# Shaping a nanobody against FliW

How can a binder cover greasy side chains when charged groups lie right beside them? This site on the flagellar assembly factor FliW from Ruthenibacterium mixes leucines, valines, prolines and a tyrosine with acidic and basic residues. Burying nonpolar surface generally helps, but taking water from a charge is costly unless a polar partner replaces it.

Target sequence: MKYQTRDFGEVEIEQERILQFAAPILGYEKYQSYTLLYDKEAGPGLVWLQSLEDKNVCFILIDPAVLPMEYKPMIPQEDAEILGEGELLCLPIASIPQDLKRATVNLRSPIVVNIQTRKAMQVVLPKEFPTRLPLFKEEEEC

Starting nanobody (VHH): QVQLVESGGGLVQAGGSLRLSCAASGSTSKYRITGWYRQAPGKQRELVAAIDLIGDIEYADSVKGRFTLSRDNAKNTVYLQMNSLKPEDTAVYYCNVEARRDYWGQGTQVTVSS

Co-folded model of the target and the binder:
């Protein structure tokens, strides 16, 4: 089915690629259907969580494999039960301002996806997880 | 450090089948194996099959319907089932990981005789 997006134009999304949010993203409670989009010209590890209900609602998620530390938070049992049986993938949300050097990632409130059921939700983790971890270090180029 | 190990290559007659596997040693979920590329002598390395974060698979048109990519997340292993092999499938096959595009395995040779 075809959908309009602000940043990717018109996209055709198969039903199997649709993520259904079993609990909404904070502040975006009326949106439940999303998909993941990828831009190969952007750096590795950036993933766009695009609303299929509003072309202007899109979040940038970070593949935890590109983080400088291991990011495998324990998901509360009740949240995991809502997502169903399957493998859970934790994708933290990035905040990317005009000055990319100031980009941060929120490790406390990741998007959690069950890759088998295609259900998703935002999960709130303990307060020890940072909400504004710098995404980019100062680069040294030789 | 992640090491990628490709296996399952060999010599096979046209119309035959092979199953390739790729595993990351010393790692489970840190680096996701994203799929397979191949390179024939004198040609550029090309995508064969890739799997994204949530398990959706892209195939090169030349292999679609003949090759099947699958992933065993518990073992962090990716497989490429190659059916109806043709001489033009002859190449060194490499696997790759999403977060470290400079990480390639050693490759496994696939040779398809006519």

All structures and binding outcomes here were computed, and none was measured. Each variant was made from the best design so far, called the parent, and compared with it.

## 1. L53Y

L53Y, in the binder's CDR2 loop, was predicted to impair binding and was dropped. Leu53 had rested against target Asp63, whereas the tyrosine variant could not be placed reliably. The larger ring may not have fitted.

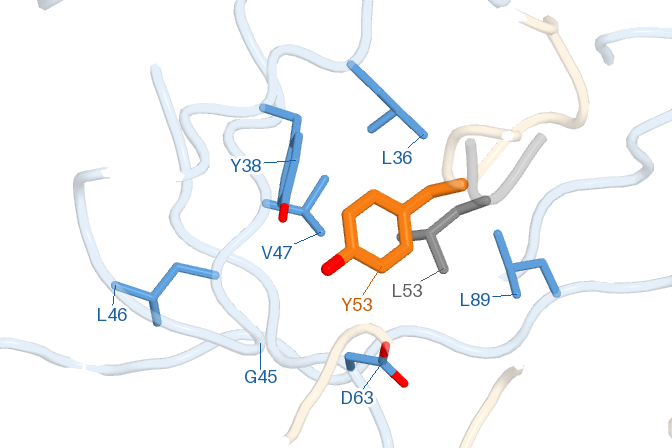
L53Y is shown with the old side chain in gray, the new in orange, and target residues including Tyr38, Val47 and Asp63 in blue. Here and below, any dashes link polar atoms that lie close in one sampled model; the discussion ignores those that don't recur across predictions.

## 2. I54R/G55A

The CDR2 pair I54R/G55A was inferior by the score, so the parent stayed. Ile54 had touched target Leu36, Ile115 and Arg118, with a backbone hydrogen bond to the last, which Gly55 only grazed. The variant's placement was uncertain. Arginine plausibly suited these nonpolar and positive neighbours poorly, but the two swaps' effects could not be separated.

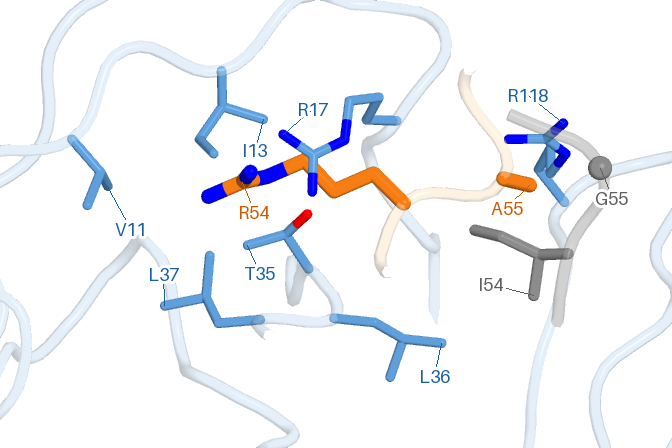
I54R/G55A is laid onto the earlier pose, beside target Arg17, Leu36 and Arg118.

## 3. L53F

With L53F, predicted binding fell, and leucine was kept. No dependable pose showed what became of its contact with target Asp63. Since phenylalanine lacks tyrosine's hydroxyl, the ring itself was the likelier problem in both cases.

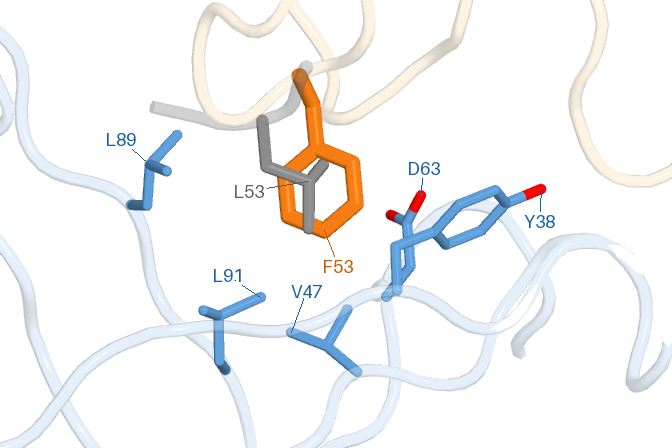
L53F appears among target Tyr38, Val47, Asp63, Leu89 and Leu91.

## 4. E98L

E98L, in CDR3, was predicted to improve binding and was carried forward. Glu98 had held its negative charge near target Asp63, while leucine nestled against target Pro44, Asp63, Ala65 and Val66. Binder Arg100 also gained contact with target Pro68, as binder Ala99 loosened from target Ala65. The swap probably both relieved repulsion and covered nonpolar surface.

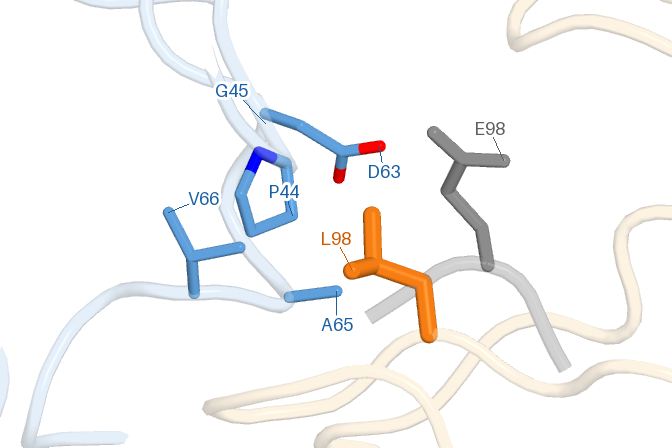
E98L is drawn with target Pro44, Asp63, Ala65 and Val66.

## 5. D56F

The CDR2 swap D56F was superior by the score and gave the next parent. Asp56 had touched target Arg17 and formed a salt bridge with target Arg118. Phenylalanine lay against target Glu14 and Arg17, while binder Ile54 lost contact with target Leu36. Long charged side chains offer a ring their carbon stems, which may have been worth more than the salt bridge.

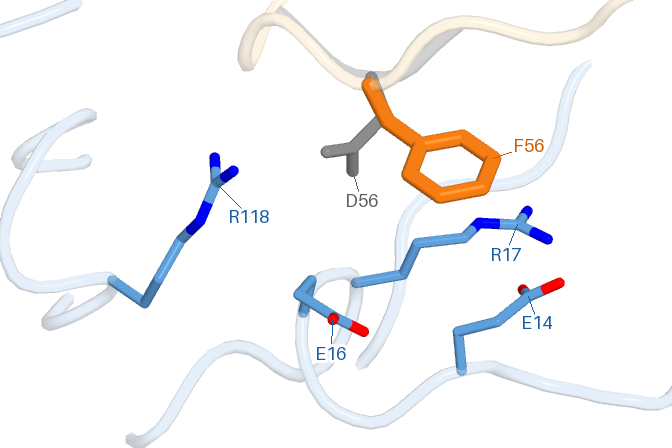
D56F is shown beside target Glu14, Glu16, Arg17 and Arg118.

## 6. L53Y/L98Y

L53Y/L98Y was predicted to impair binding greatly and was discarded. In the parent, Leu53 met target Tyr38, Val47, Asp63, Leu89 and Leu91, and Leu98 covered the patch around target Val66. The variant had no trustworthy pose. Crowding was a plausible cause, although the share due to Tyr98 remained unknown.

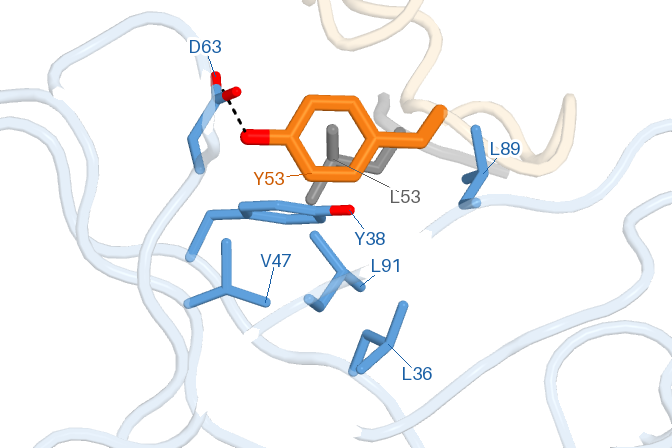
The L53Y swap is shown amid target Tyr38, Val47, Asp63, Leu89 and Leu91.

## 7. I54R

On its own, I54R was far inferior by the score, and isoleucine stayed. Ile54 had leaned on target Arg118 and made a backbone hydrogen bond to it, but the variant could not be positioned with confidence. Arginine was thus unfavourable even without G55A, perhaps because it brought a charge toward nonpolar surface and another arginine.

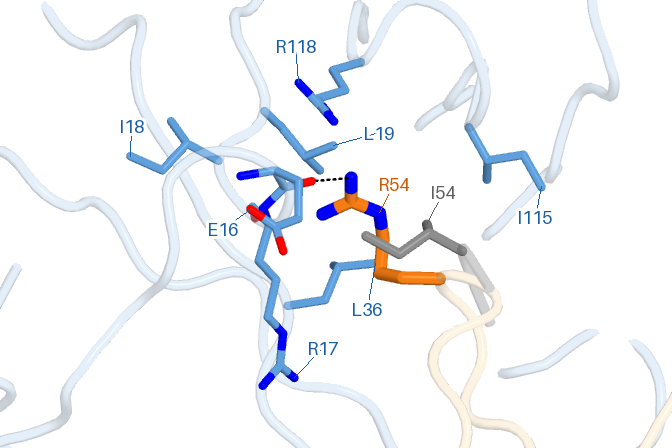
I54R appears with target Leu19, Leu36, Ile115 and Arg118.

## 8. D52I/D102L

Predicted binding was impaired by D52I/D102L, in CDR2 and CDR3, so both aspartates remained. Ile52 still touched target Tyr38 but lacked the hydrogen bond that Asp52 had made to it. Position 102 only brushed target Pro44 either way. Binder Phe56 traded target Glu14 for Arg118, against which binder Ile54 no longer packed. The missing hydrogen bond may have mattered, but neither swap was tested alone.

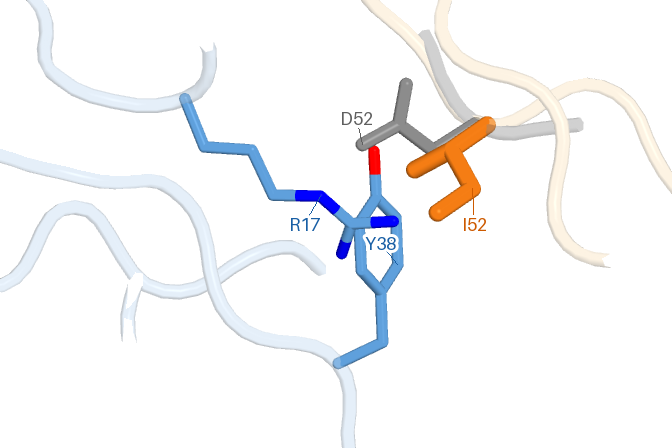
D52I is drawn with target Arg17 and Tyr38.

## 9. E58D/A99D

E58D/A99D was predicted to improve binding, and both swaps were kept. In CDR2, Glu58 had lacked a steady partner, whereas the shorter Asp58 formed a salt bridge with target Arg17. In CDR3, position 99 remained marginal, but neighbouring Arg100 gained a backbone-to-backbone hydrogen bond with target Ala65. Either new interaction could have contributed.

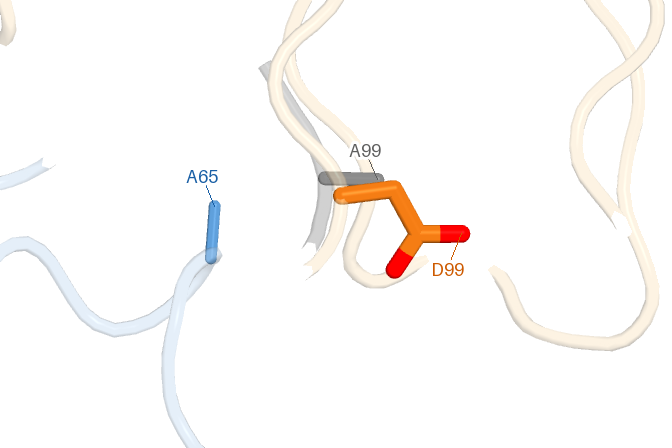
A99D is shown next to target Ala65.

## 10. L98N/R100K

By the score, the CDR3 pair L98N/R100K was far inferior, leaving the parent in place. Leu98 had covered target Asp63, Ala65 and Val66, and Arg100 had engaged target Ala65 and Pro68. In a shifted pose, Asn98 and Lys100 merely skimmed target Lys40 and Pro44, respectively. Binder Asp58 lost its salt bridge, and binder Lys30 its hydrogen bonds to the target backbone. Losing a nonpolar anchor may have let the binder slide, though R100K could also have played a part.

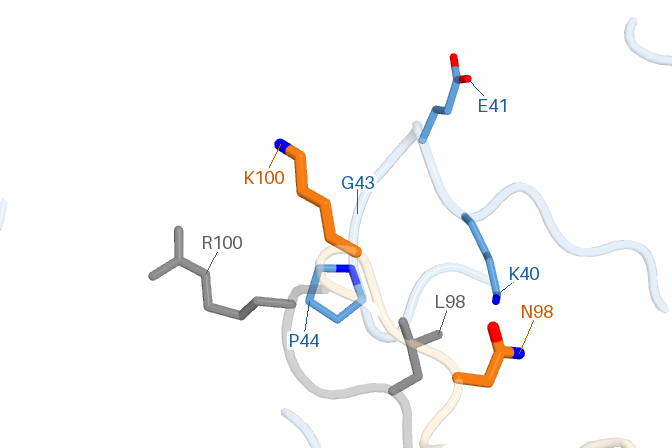
L98N/R100K is shown near target Lys40 and Pro44, with the old binder laid onto the new pose.

## 11. S29N/L98M

S29N/L98M, in CDR1 and CDR3, was predicted to impair binding severely and was set aside. Position 29 had little contact before or after, while Met98 only grazed target Pro44 and Asp63 in place of leucine's firm packing. The pose moved again. Binder Tyr37 gained a hydrogen bond to target Lys40, but the salt bridge to target Arg17 and hydrogen bonds to target Ala65 disappeared. Leucine's branched shape may have mattered beyond its greasiness, although the second swap clouded that inference.

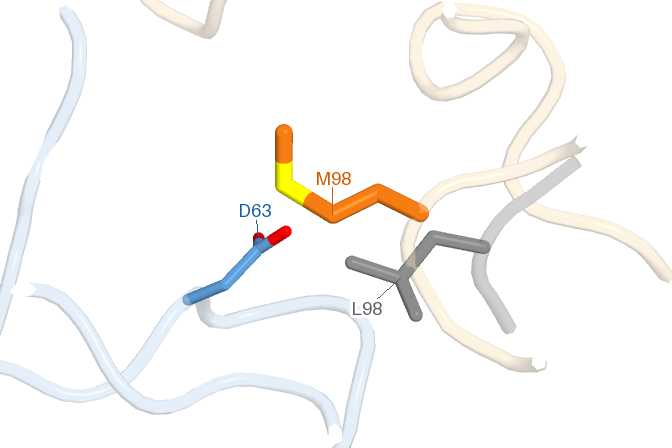
L98M is shown by target Asp63, with the old binder laid onto the new pose.

## 12. F56K/D99R

F56K/D99R was inferior by the score and was not retained. Phe56 had touched target Glu14 and Arg17, whereas Lys56 touched target Glu16 and Arg17. Position 99 still hardly reached target Ala65, whose backbone lost its hydrogen bond with binder Lys30. Trading a ring for a positive charge beside an arginine was one possible cost.

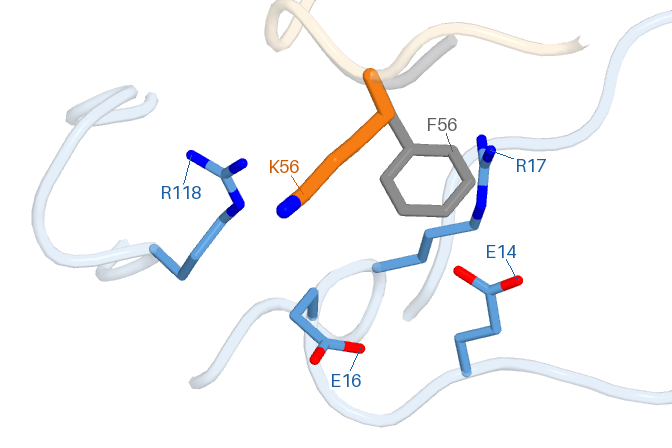
F56K appears beside target Glu14, Glu16, Arg17 and Arg118.

## 13. L53R

A large loss of binding was predicted for L53R, so leucine remained. Leu53 had sat against target Val47, Asp63, Leu89 and Leu91, and no reliable arrangement emerged for arginine. Despite the nearby acid, this mostly nonpolar spot seemed to prefer a compact aliphatic side chain, consistent with the aromatic swaps.

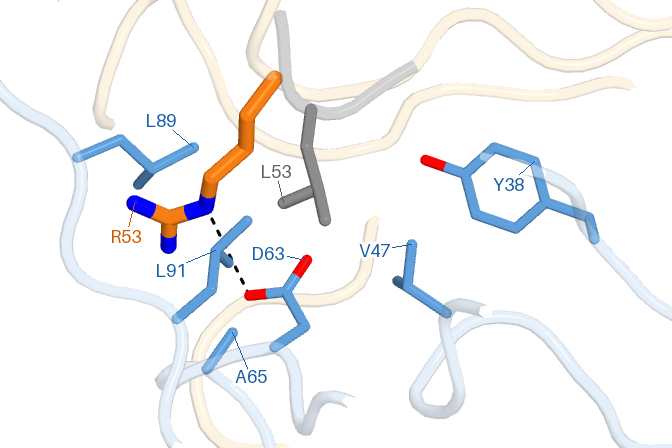
L53R is drawn among target Val47, Asp63, Leu89 and Leu91.

## 14. S29M/I54L

S29M/I54L was superior by the score and became the parent. Leu54 settled against target Leu36, giving up isoleucine's contacts with target Arg118. Met29 found no steady partner, but its CDR1 neighbours engaged target Glu87, Lys30 through a salt bridge and Tyr31 through packing and a hydrogen bond. In exchange, Lys30 released the target backbone, and binder Arg32 lost its salt bridge with target Asp63. Either swap could have driven this rearrangement.

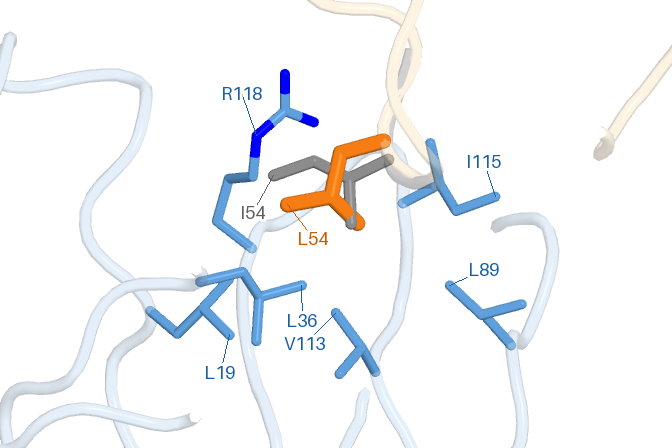
I54L is shown with target Leu19, Leu36, Ile115 and Arg118.

## 15. L54R

L54R was predicted to impair binding sharply and was rejected. Leucine had contacted target Leu36, whereas the variant's pose was unresolved. As with the earlier arginines here, putting a charge against nonpolar surface was the likely penalty.

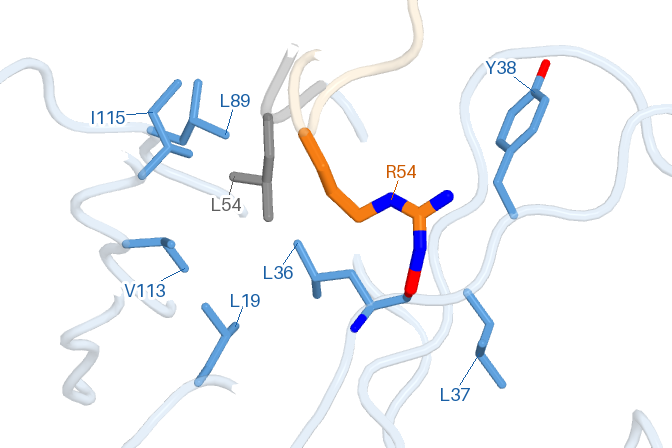
L54R appears among target Leu19, Leu36, Val113 and Ile115.

## 16. L54M

L54M was about level with the parent by the score, and leucine was kept. Methionine preserved the contact with target Leu36 and also reached target Val113 and Ile115. The contacts did not explain why this wider reach brought no gain.

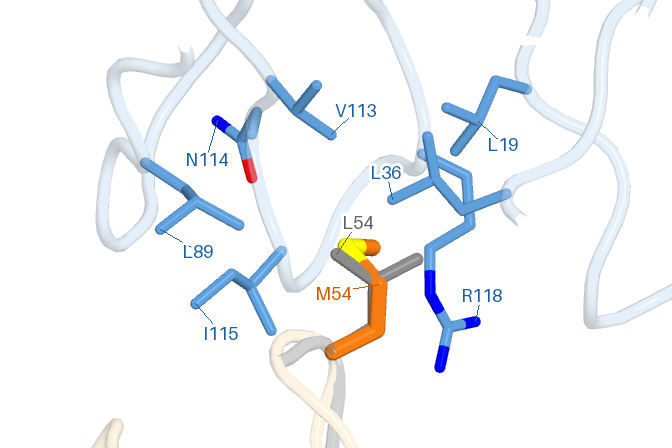
L54M is drawn with target Leu36, Val113 and Ile115.

## The final design

The best design came from variant 14 and carried S29M/I54L/D56F/E58D/E98L/A99D. It was far superior to the start by the score, and its interface was predicted with confidence.

Final sequence: QVQLVESGGGLVQAGGSLRLSCAASGSTMKYRITGWYRQAPGKQRELVAAIDLLGFIDYADSVKGRFTLSRDNAKNTVYLQMNSLKPEDTAVYYCNVLDRRDYWGQGTQVTVSS

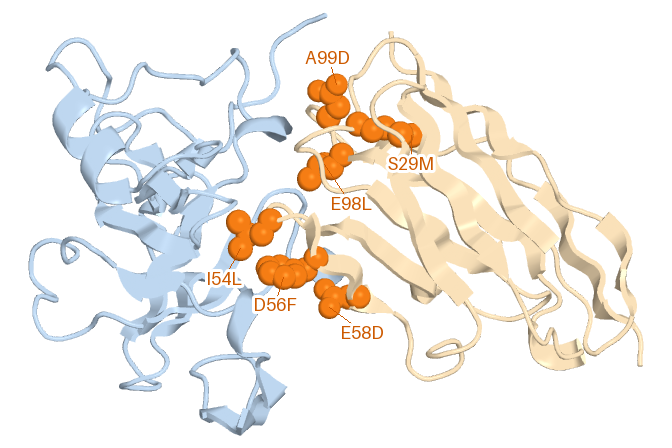
The final complex shows the target in pale blue and the binder in pale orange, with side chains that differ from the start as orange spheres.

## What FliW wants from a binder

The predictions favored nonpolar side chains at the heart of the interface: binder Leu53 against target Tyr38, Asp63 and Leu89, leucine or methionine at 54 against target Leu36, and Leu98 against target Pro44 and Val66. At binder position 56, they preferred phenylalanine to aspartate alongside target Arg17.

Around these, the favored design matched polar partners. Binder Asp58 paired with target Arg17, Lys30 and Tyr31 with target Glu87, and Asp102 with target Lys40, while Arg100 hydrogen-bonded to the target backbone and Asp52 lay against target Tyr38. Their individual contributions were not isolated.

The predictions argued against aromatic rings or arginine at binder position 53, arginine at 54, and glutamate at 98 beside target Asp63. Less certainly, because the swaps came in pairs, they also disfavored lysine at 56, nonpolar replacements for Asp52 and Asp102, and tyrosine, asparagine or methionine at 98.